Designing a minibinder against a YHS domain protein

The target is a YHS domain protein from Bacteroidota, or possibly one domain of it: MKLLFTKTIVTFLLFQTTVSKTNYLLTDGFVASGYDVVSYFSHNPKLGNNAFIAEYEHVKFKFSSLENLKIFKSNPLKYIPKYGGWCAYAIGLNGSKVTVDPKNYRIYNNELFLFYKKNRNDTLQDWLKNEKELYQKAEINWLKNKK

The starting minibinder is: WKKIKKEITKFFKDEKKFLNKLYDILKAILEYAEKKGGKKAKKLTKISMLMILQVSEQLDDVEEDEKEFNKIA

Structure prediction before any mutation:
């Protein structure tokens, strides 16, 4: 009872704060939590290796193989997750930057999208219910956020 | 110790049950606000999403605390 009441009050207080977030979601300094962004396009997302690192636009990417590192370097923009790797559902819904589960992904229009997932809250499933509309909104909202 | 352990286990179960009910309510509010549209609905959509995220984080915290308790019990 006391603990639950305290968490509820803290939740409401934190609700009042807004903090500007970067264009790339970085986890331990890496886009996509260090997952190999090329591997998603073969539907087998793999953790990257510290031996295979590339930098693009001042942010770091890990790869699971030398081959995927080379593939990325030849065409980085194809493989970088949309919206900097932030949750595509949240960007589409209201433009908010929300963290993701790097295993919760979607390839749509030959582009990589990542989604929040914790417990019951799976935003990939919410996205799939209205994907075309949310994609159009996310494209518009992301252009506004980048400014 | 067994009796105390049983009560703590029930506390975790009851907390998860409450948070799941709260998630359902907040999700319904979010879906209503998305359908409604307009400026006030847009603000409610953002508020509801933030509260849903917070409930999702609290559910993870409760599950992690339960795991840690089971390790030492």
């Amino acid at each position: 009872m006391k603990l639950l009441f305290t968490k509820t009050i803290v939740t409401f207080l934190l609700f009042q704060t807004t903090v500007s977030k970067t264009n790339y979601l970085l986890t331990d300094g890496f886009v996509a939590s260090g997952y190999d962004v090329v591997s998603y396009f073969s539907h087998n997302p793999k953790l990257g290796n510290n031996a295979f690192i590339a930098e693009y636009e001042h942010v770091k990417f890990k790869f699971s193989s030398l081959e995927n590192l080379k593939i990325f370097k030849s065409n980085p923009l194809k493989y970088i997750p949309k919206y900097g790797g932030w949750c595509a559902y949240a960007i589409g819904l209201n433009g908010s930057k929300v963290t993701v589960d790097p295993k919760n992904y979607r390839i749509y229009n030959n582009e990589l999208f990542l989604f929040y997932k914790k417990n019951r809250n799976d935003t990939l499933q919410d996205w799939l219910k209205n994907e075309k509309e949310l994609y159009q909104k996310a494209e518009i909202n992301w252009l506004k956020n980048k400014k | 110790w067994k009796k105390i352990k049983k009560e703590i286990t029930k506390f975790f179960k009851d907390e998860k049950k409450f948070l799941n009910k709260l998630y359902d309510i907040l999700k319904a509010i979010l879906e209503y606000a998305e359908k409604k549209g307009g400026k006030k609905a847009k603000k409610l959509t953002k508020i509801s999403m933030l509260m849903i995220l917070q409930v999702s984080e609290q559910l993870d915290d409760v599950e992690e605390d339960e795991k840690e308790f089971n390790k030492i019990a």

The structures and binding effects described here, however plausible, are computed and have not been measured.

The first trial swaps T45Q on the binder's second helix, and predicted affinity is higher. Threonine and glutamine both rest against the target's L93, so the partner stays the same, while the binder's S56 trades its packing against the target's Y116 for K118. The longer, flexible amide may fit beside L93 more comfortably, though the contacts do not settle it. Q45 is kept, and this design becomes the template, the running best on which further swaps are made.

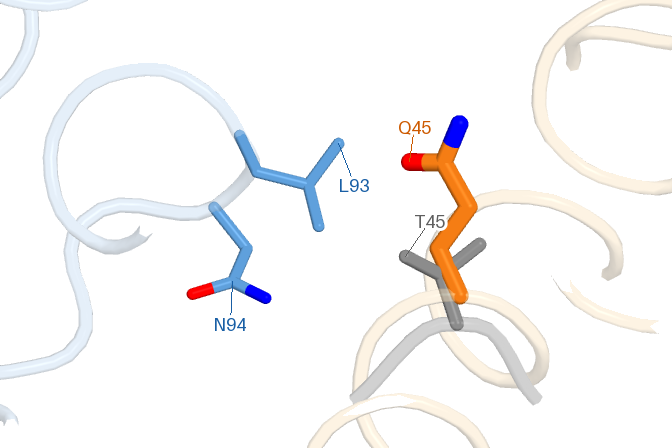
T45Q, with the old side chain in gray, the new one in orange and the target's L93 and N94 in blue. In every panel, a dashed line is a polar contact in that particular model; the text counts only contacts that most of the models share.

Trial 2 reverses a charge farther along that helix with E63K, and the design ranks worse. Lysine hydrogen-bonds to the target's N119, just as glutamate did. The binder's S56 gains contacts with the target's Y116 and N119, but its N20 loses a hydrogen bond to the target's R120. Since N119 lies between K118 and R120, added positive charge is probably unwelcome on this loop. The template keeps E63.

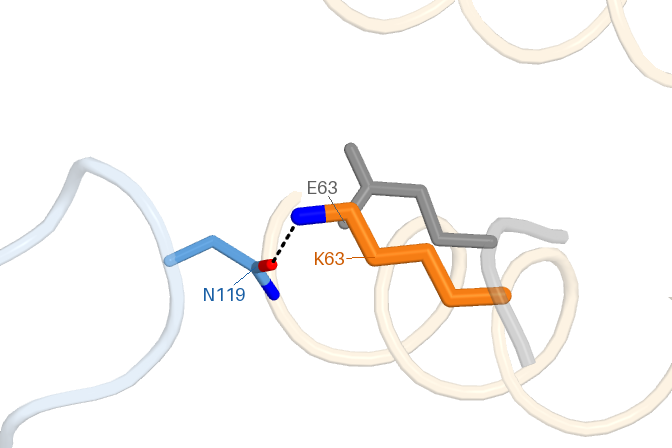
E63K beside the target's N119.

In trial 3, E34W on the first helix is expected to enhance affinity. The template's glutamate has no lasting partner, whereas tryptophan lies against the target's L93, E133, L134 and K137. The binder's L30 also meets L93 and its L59 reaches the target's R120, although some contacts elsewhere drop away. The likely benefit is that the broad indole ring covers both the leucines and the aliphatic stems of the charged residues. W34 joins Q45 in the template.

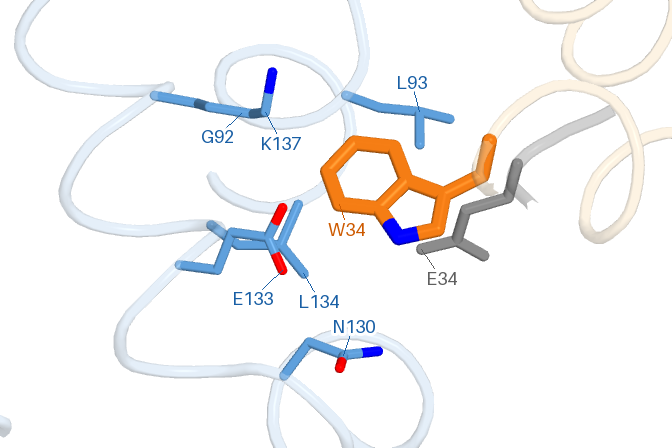
E34W among the target's G92, L93, N130, E133, L134 and K137.

Trial 4 combines Y23E and E31K, both on the first helix, and predicted binding is far weaker. The variant cannot be placed reliably on the target, so only the old contacts can guide us. The binder's Y23 lies against the target's R120 and N121 and hydrogen-bonds to the R120 backbone, while E31 only grazes the target's K129. Losing the tyrosine seems the likelier cause, but a lysine facing K129 could contribute too. Neither swap is kept.

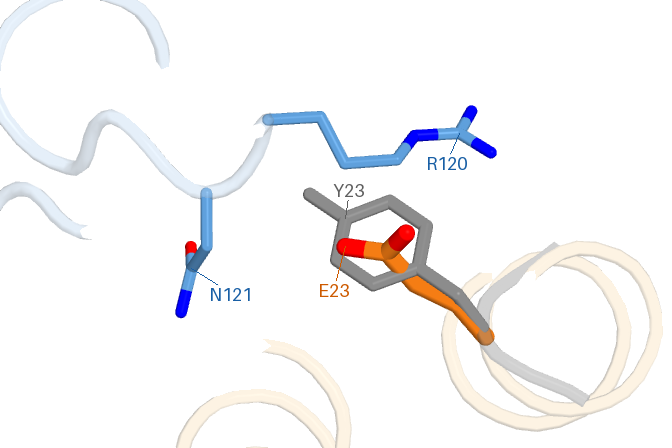
Y23E laid onto the template's pose, with the target's R120 and N121.

Trial 5 makes the single swap E31L, which leaves predicted affinity about the same. A glancing contact with the target's K129 gives way to an equally marginal one with its Y89, and gains elsewhere come with losses. Position 31 appears to sit at the rim, where a hydrophobic side chain has little to bury. The template is unchanged.

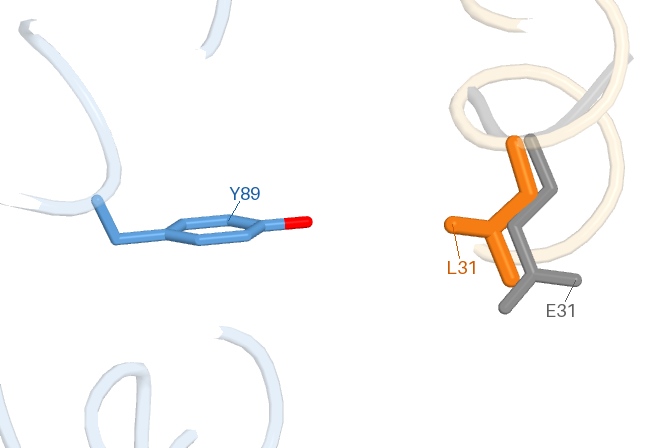
E31L near the target's Y89, with the old binder laid onto the new pose.

With L53A, in the middle of the second helix, trial 6 ranks far worse. The leucine sits against the target's V98 and Y116, and the alanine variant finds no dependable binding arrangement. A methyl group cannot fill the space of a leucine, so the swap presumably leaves a hole in the hydrophobic centre of the interface. L53 stays.

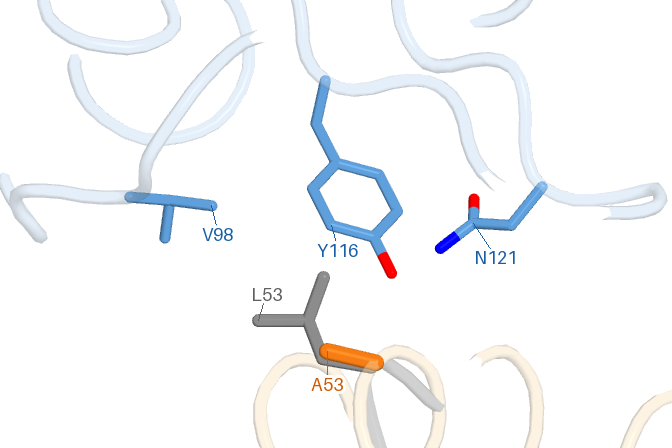
L53A laid onto the template's pose, with the target's V98, Y116 and N121.

Trial 7 puts D24W on the first helix, and this is expected to reduce affinity sharply. The aspartate forms a salt bridge with the target's R120, and with tryptophan there the binder's placement becomes uncertain. An indole can stack on arginine in principle, but here the lost charge, the added bulk or both seem to outweigh any such benefit. The template retains D24.

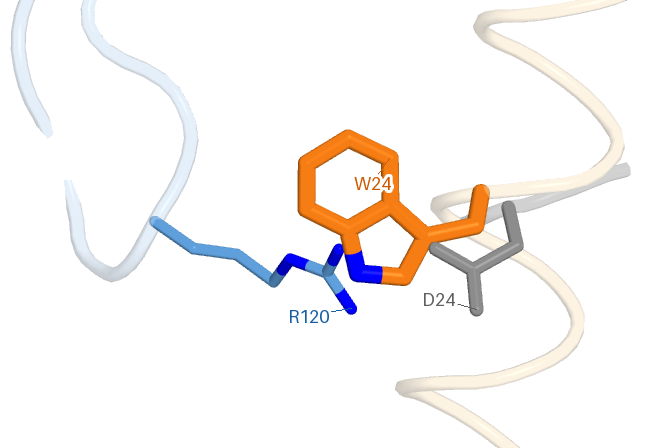
D24W laid onto the template's pose, next to the target's R120.

Predicted affinity is much lower in trial 8, which makes M49I on the second helix. Methionine stretches across the target's A90, L93 and N94, while the isoleucine variant yields no trustworthy complex. Both residues are hydrophobic, which points to shape. Isoleucine is shorter and branches next to the backbone, so it probably cannot follow the same surface. The swap is dropped.

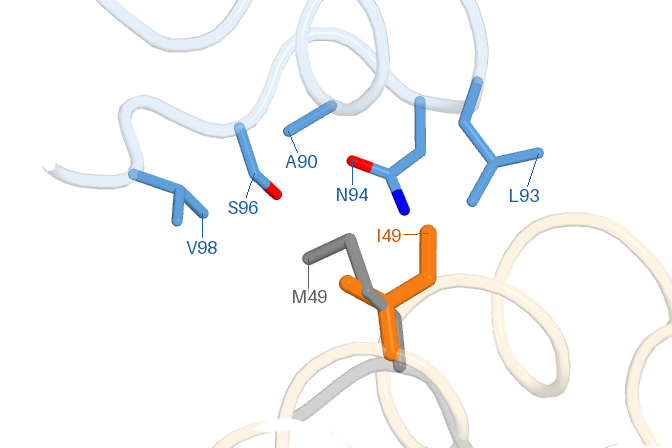
M49I laid onto the template's pose, with the target's A90, L93, N94, S96 and V98.

Trial 9 makes Q45Y, and the design ranks far below the template. Glutamine leans on the target's L93, but the tyrosine variant has no well-defined position from which to read new contacts. A rigid aromatic ring may simply be too large for this spot, even with a leucine nearby to pack against. Q45 remains.

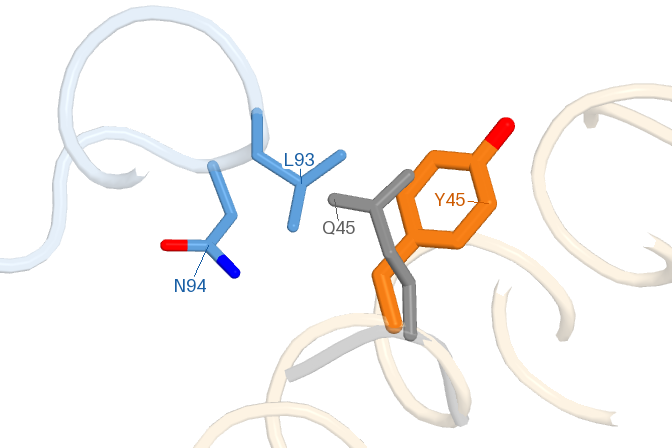
Q45Y laid onto the template's pose, beside the target's L93 and N94.

Trial 10 pairs N20Y on the first helix with I52L on the second, and predicted binding is weaker. The asparagine's hydrogen bond to the target's R120 is replaced by a tyrosine that lies against R120 and bonds to the neighbouring N119. Either residue at binder position 52 only skims the target's N121. The whole binder shifts, gaining some contacts while its L59 leaves R120. Accommodating the ring may cause that movement, but the effects of the two swaps cannot be separated, and both are discarded.

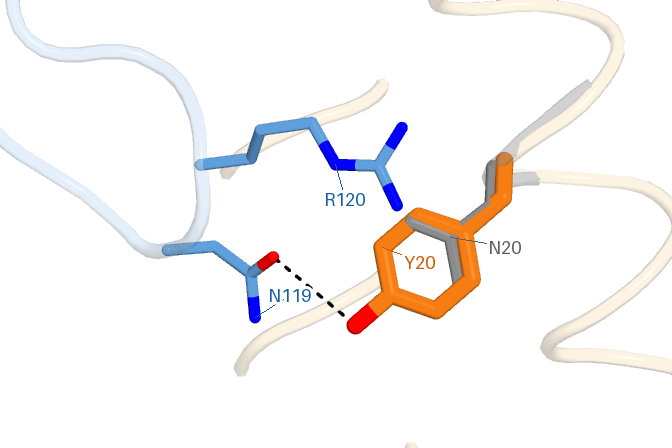
N20Y with the target's N119 and R120, the old binder laid onto the new pose.

In trial 11, D60L on the second helix lowers predicted affinity greatly. Aspartate nestles against the target's K118 and hydrogen-bonds to its N119, whereas leucine hardly reaches either. The binder's L59 also loses touch with the target's R120. Leucine has roughly the shape of aspartate but neither its charge nor its hydrogen-bond acceptors, which are probably what this basic, polar loop favors. D60 is retained.

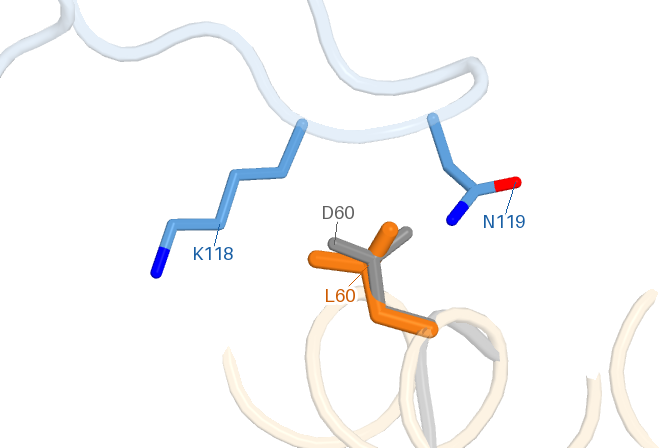
D60L with the target's K118 and N119, the old binder laid onto the new pose.

Trial 12, Q45I, ranks worse. Isoleucine still contacts the target's L93, and the binder's E31 even gains a salt bridge to the target's K129, so the contacts do not explain the decline. Threonine and isoleucine both branch at the beta carbon and both trail glutamine, which hints that such branching fits poorly here. The template keeps its glutamine.

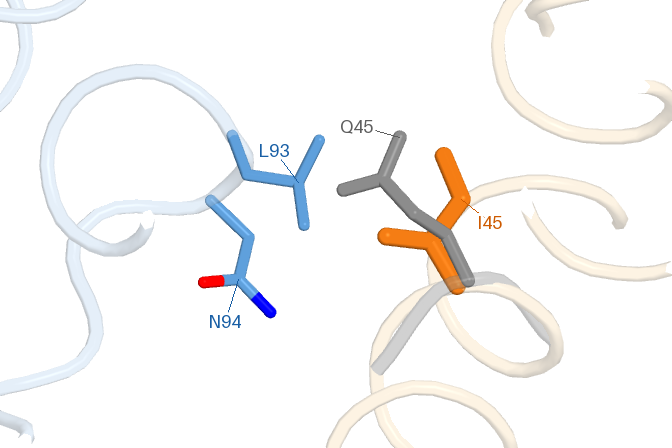
Q45I beside the target's L93 and N94, with the old binder laid onto the new pose.

Trial 13 changes neighbours on the first helix, Y23S and D24E, and together they are expected to reduce affinity severely. No reliable bound structure emerges. Serine is probably too short to reproduce the tyrosine's packing against the target's R120 and N121 or its bond to the R120 backbone. Glutamate preserves the charge for the salt bridge to R120 but carries it one methylene farther out. Either change could matter, and neither goes forward.

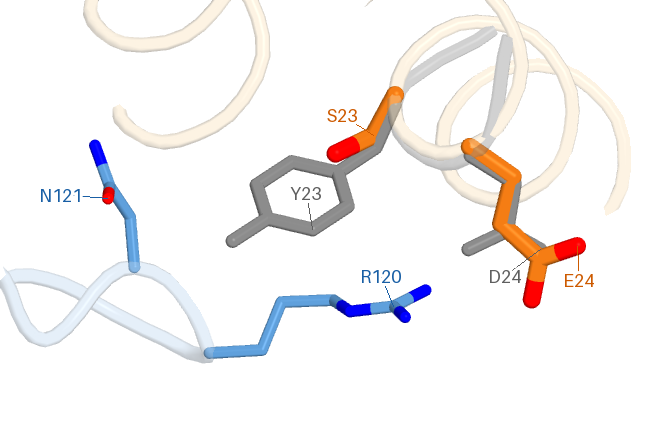
Y23S and D24E laid onto the template's pose, with the target's R120 and N121.

Q45N and L50K come together on the second helix in trial 14, and predicted binding is essentially unchanged. Where glutamine leaned on the target's L93, asparagine hydrogen-bonds to the L93 backbone and both bonds to and rests against the adjacent N94. Binder position 50 makes no consistent contact before or after. The result fits the idea that an amide suits position 45, although the two swaps could be offsetting each other. The template stays as it is.

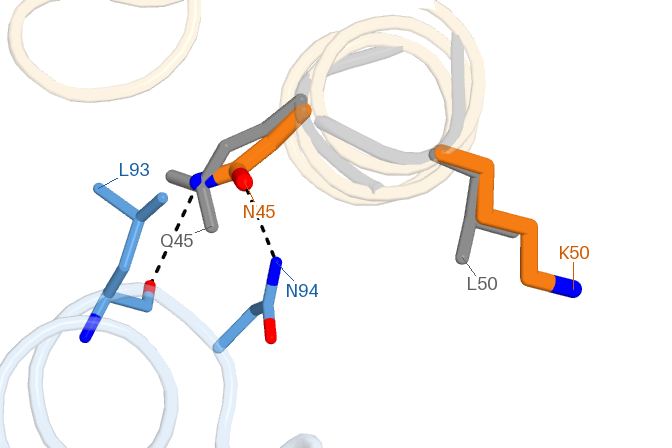
Q45N and L50K with the target's L93 and N94, the old binder laid onto the new pose.

Trial 15 makes E57K on the second helix, and predicted affinity is lower. Glutamate hydrogen-bonds to the target's Y116 and runs alongside its K118, forming a salt bridge. Lysine gives up these interactions and merely brushes K118. The simplest reading is that an attractive charge pair has become a repulsive one, and that new packing by the binder's I52 and S56 does not make up for it. E57 stays.

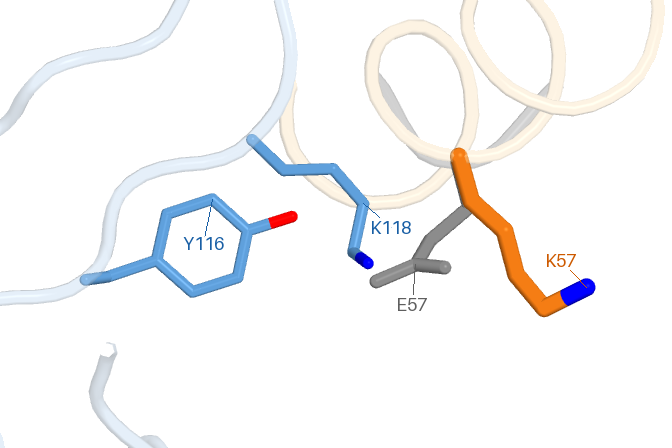
E57K with the target's Y116 and K118.

Trial 16 combines M49F and Q58E on the second helix, and the design ranks better. Phenylalanine keeps methionine's contacts with the target's A90 and L93 and exchanges N94 for the aromatic Y89. Elsewhere the binder's W34 gains the target's N130, and its D60 stops packing against the target's K118. Position 58 has no regular partner in either form, so the ring's hydrophobic fit is the more obvious explanation. Still, extra negative charge could help near a basic loop, and neither swap is tested alone. Both enter the template.

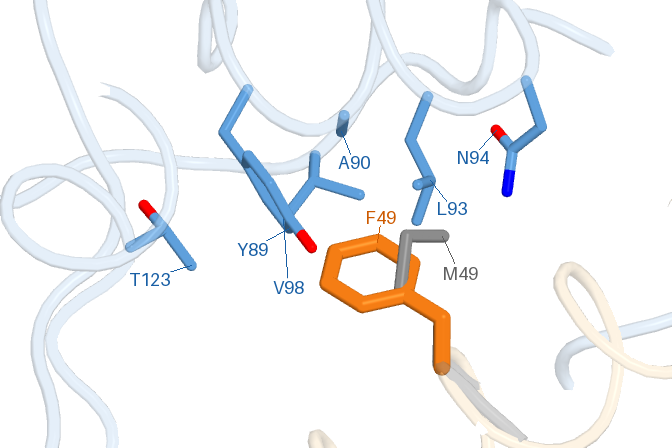
M49F among the target's Y89, A90, L93, N94, V98 and T123, with the old binder laid onto the new pose.

Trial 17 applies E63K to this updated template, and predicted binding is weaker, as it was in trial 2. Lysine again preserves the hydrogen bond to the target's N119, and the binder's N20 again loses its bond to the target's R120. This time the binder's D60 also lets go of N119. The same result on two backgrounds strengthens the inference that the loop disfavors nearby positive charge. E63 is kept.

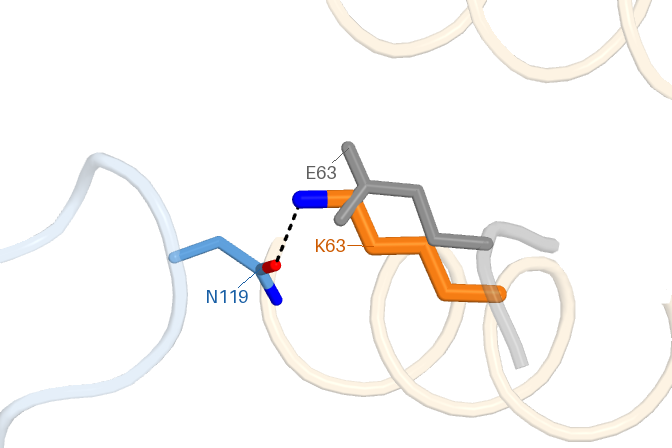
E63K and the target's N119.

In trial 18, L59M on the second helix ranks about level with the template. Methionine covers the target's N119 and R120 just as leucine does, so either medium-sized hydrophobic side chain seems to serve. Other binder residues pick up contacts with M1, F5 and I9 at the start of the target chain, with no evident benefit. The swap is not adopted.

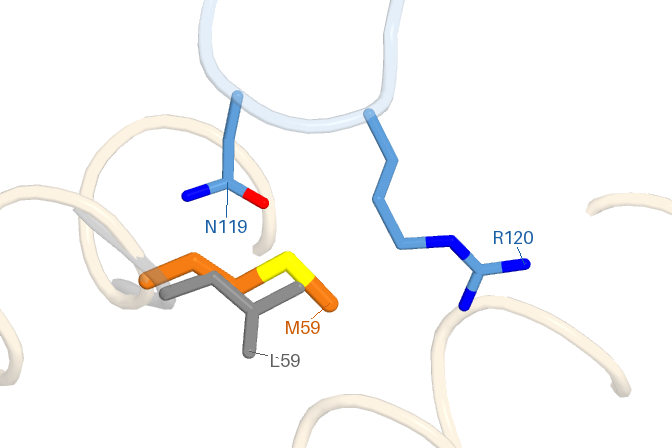
L59M against the target's N119 and R120.

Trial 19 makes K46L on the second helix, and predicted affinity hardly moves. Lysine lies at the fringe of the target's N94 and S96, while leucine settles against N94, and further contacts appear elsewhere with the target's M1 and F5. A leucine probably gains little from covering a polar residue at the edge of the site. The template keeps K46.

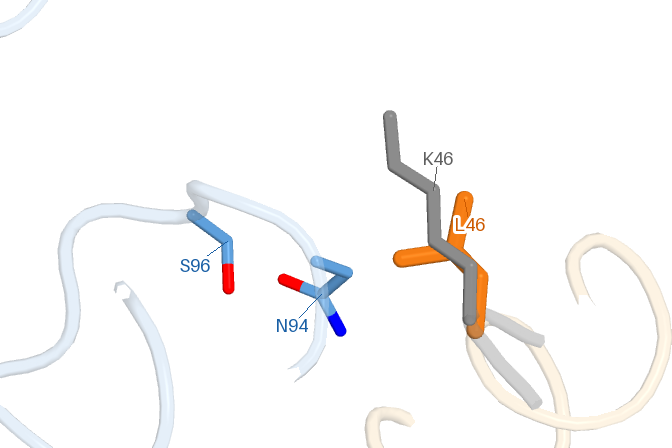
K46L near the target's N94 and S96.

The best design overall is the one from trial 16, which carries E34W, T45Q, M49F and Q58E. It ranks far better than the starting binder, and its interface is predicted with confidence.

Its sequence is: WKKIKKEITKFFKDEKKFLNKLYDILKAILEYAWKKGGKKAKKLQKISFLMILQVSEELDDVEEDEKEFNKIA

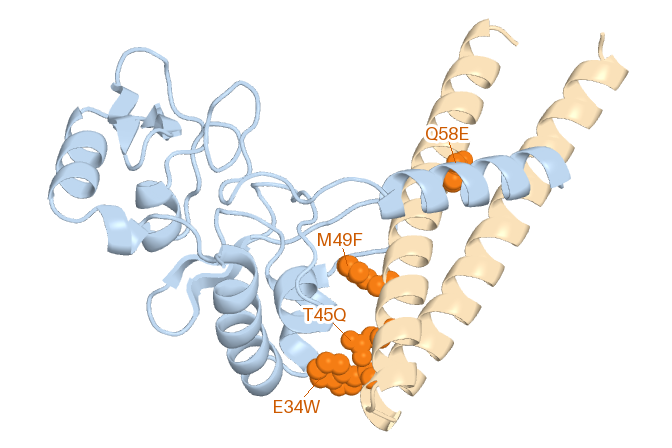
The final complex, with the target in pale blue, the binder in pale orange and the side chains that differ from the start as orange spheres.

The predictions favor a binder that meets two kinds of surface on this target. The first is largely hydrophobic and runs from the target's L134 past L93, A90 and Y89 to V98 and Y116. On the binder it calls for a large aromatic at 34, supported by L30, a full-sized leucine at 53, and a hydrophobic residue with reach at 49, where phenylalanine or methionine serves and isoleucine does not. Alongside these, position 45 does best with an amide, and less well with a beta-branched side chain or, especially, tyrosine.

The second is the target's basic, polar loop from Y116 to N121. Here the predictions favor acidic binder residues at 24, 57, 60 and 63, a tyrosine at 23 that can both pack and hydrogen-bond, and leucine or methionine at 59. The binder's N20 and S56 add hydrogen bonds and its K27 pairs with the target's D126, though none of these is varied alone. The swaps tried at binder positions 31, 46 and 50 make little apparent difference. The things to avoid are lysine in place of the acids facing the loop, hydrophobic replacements for D24 or D60, a smaller side chain at 53 and, probably, loss of the ring at 23.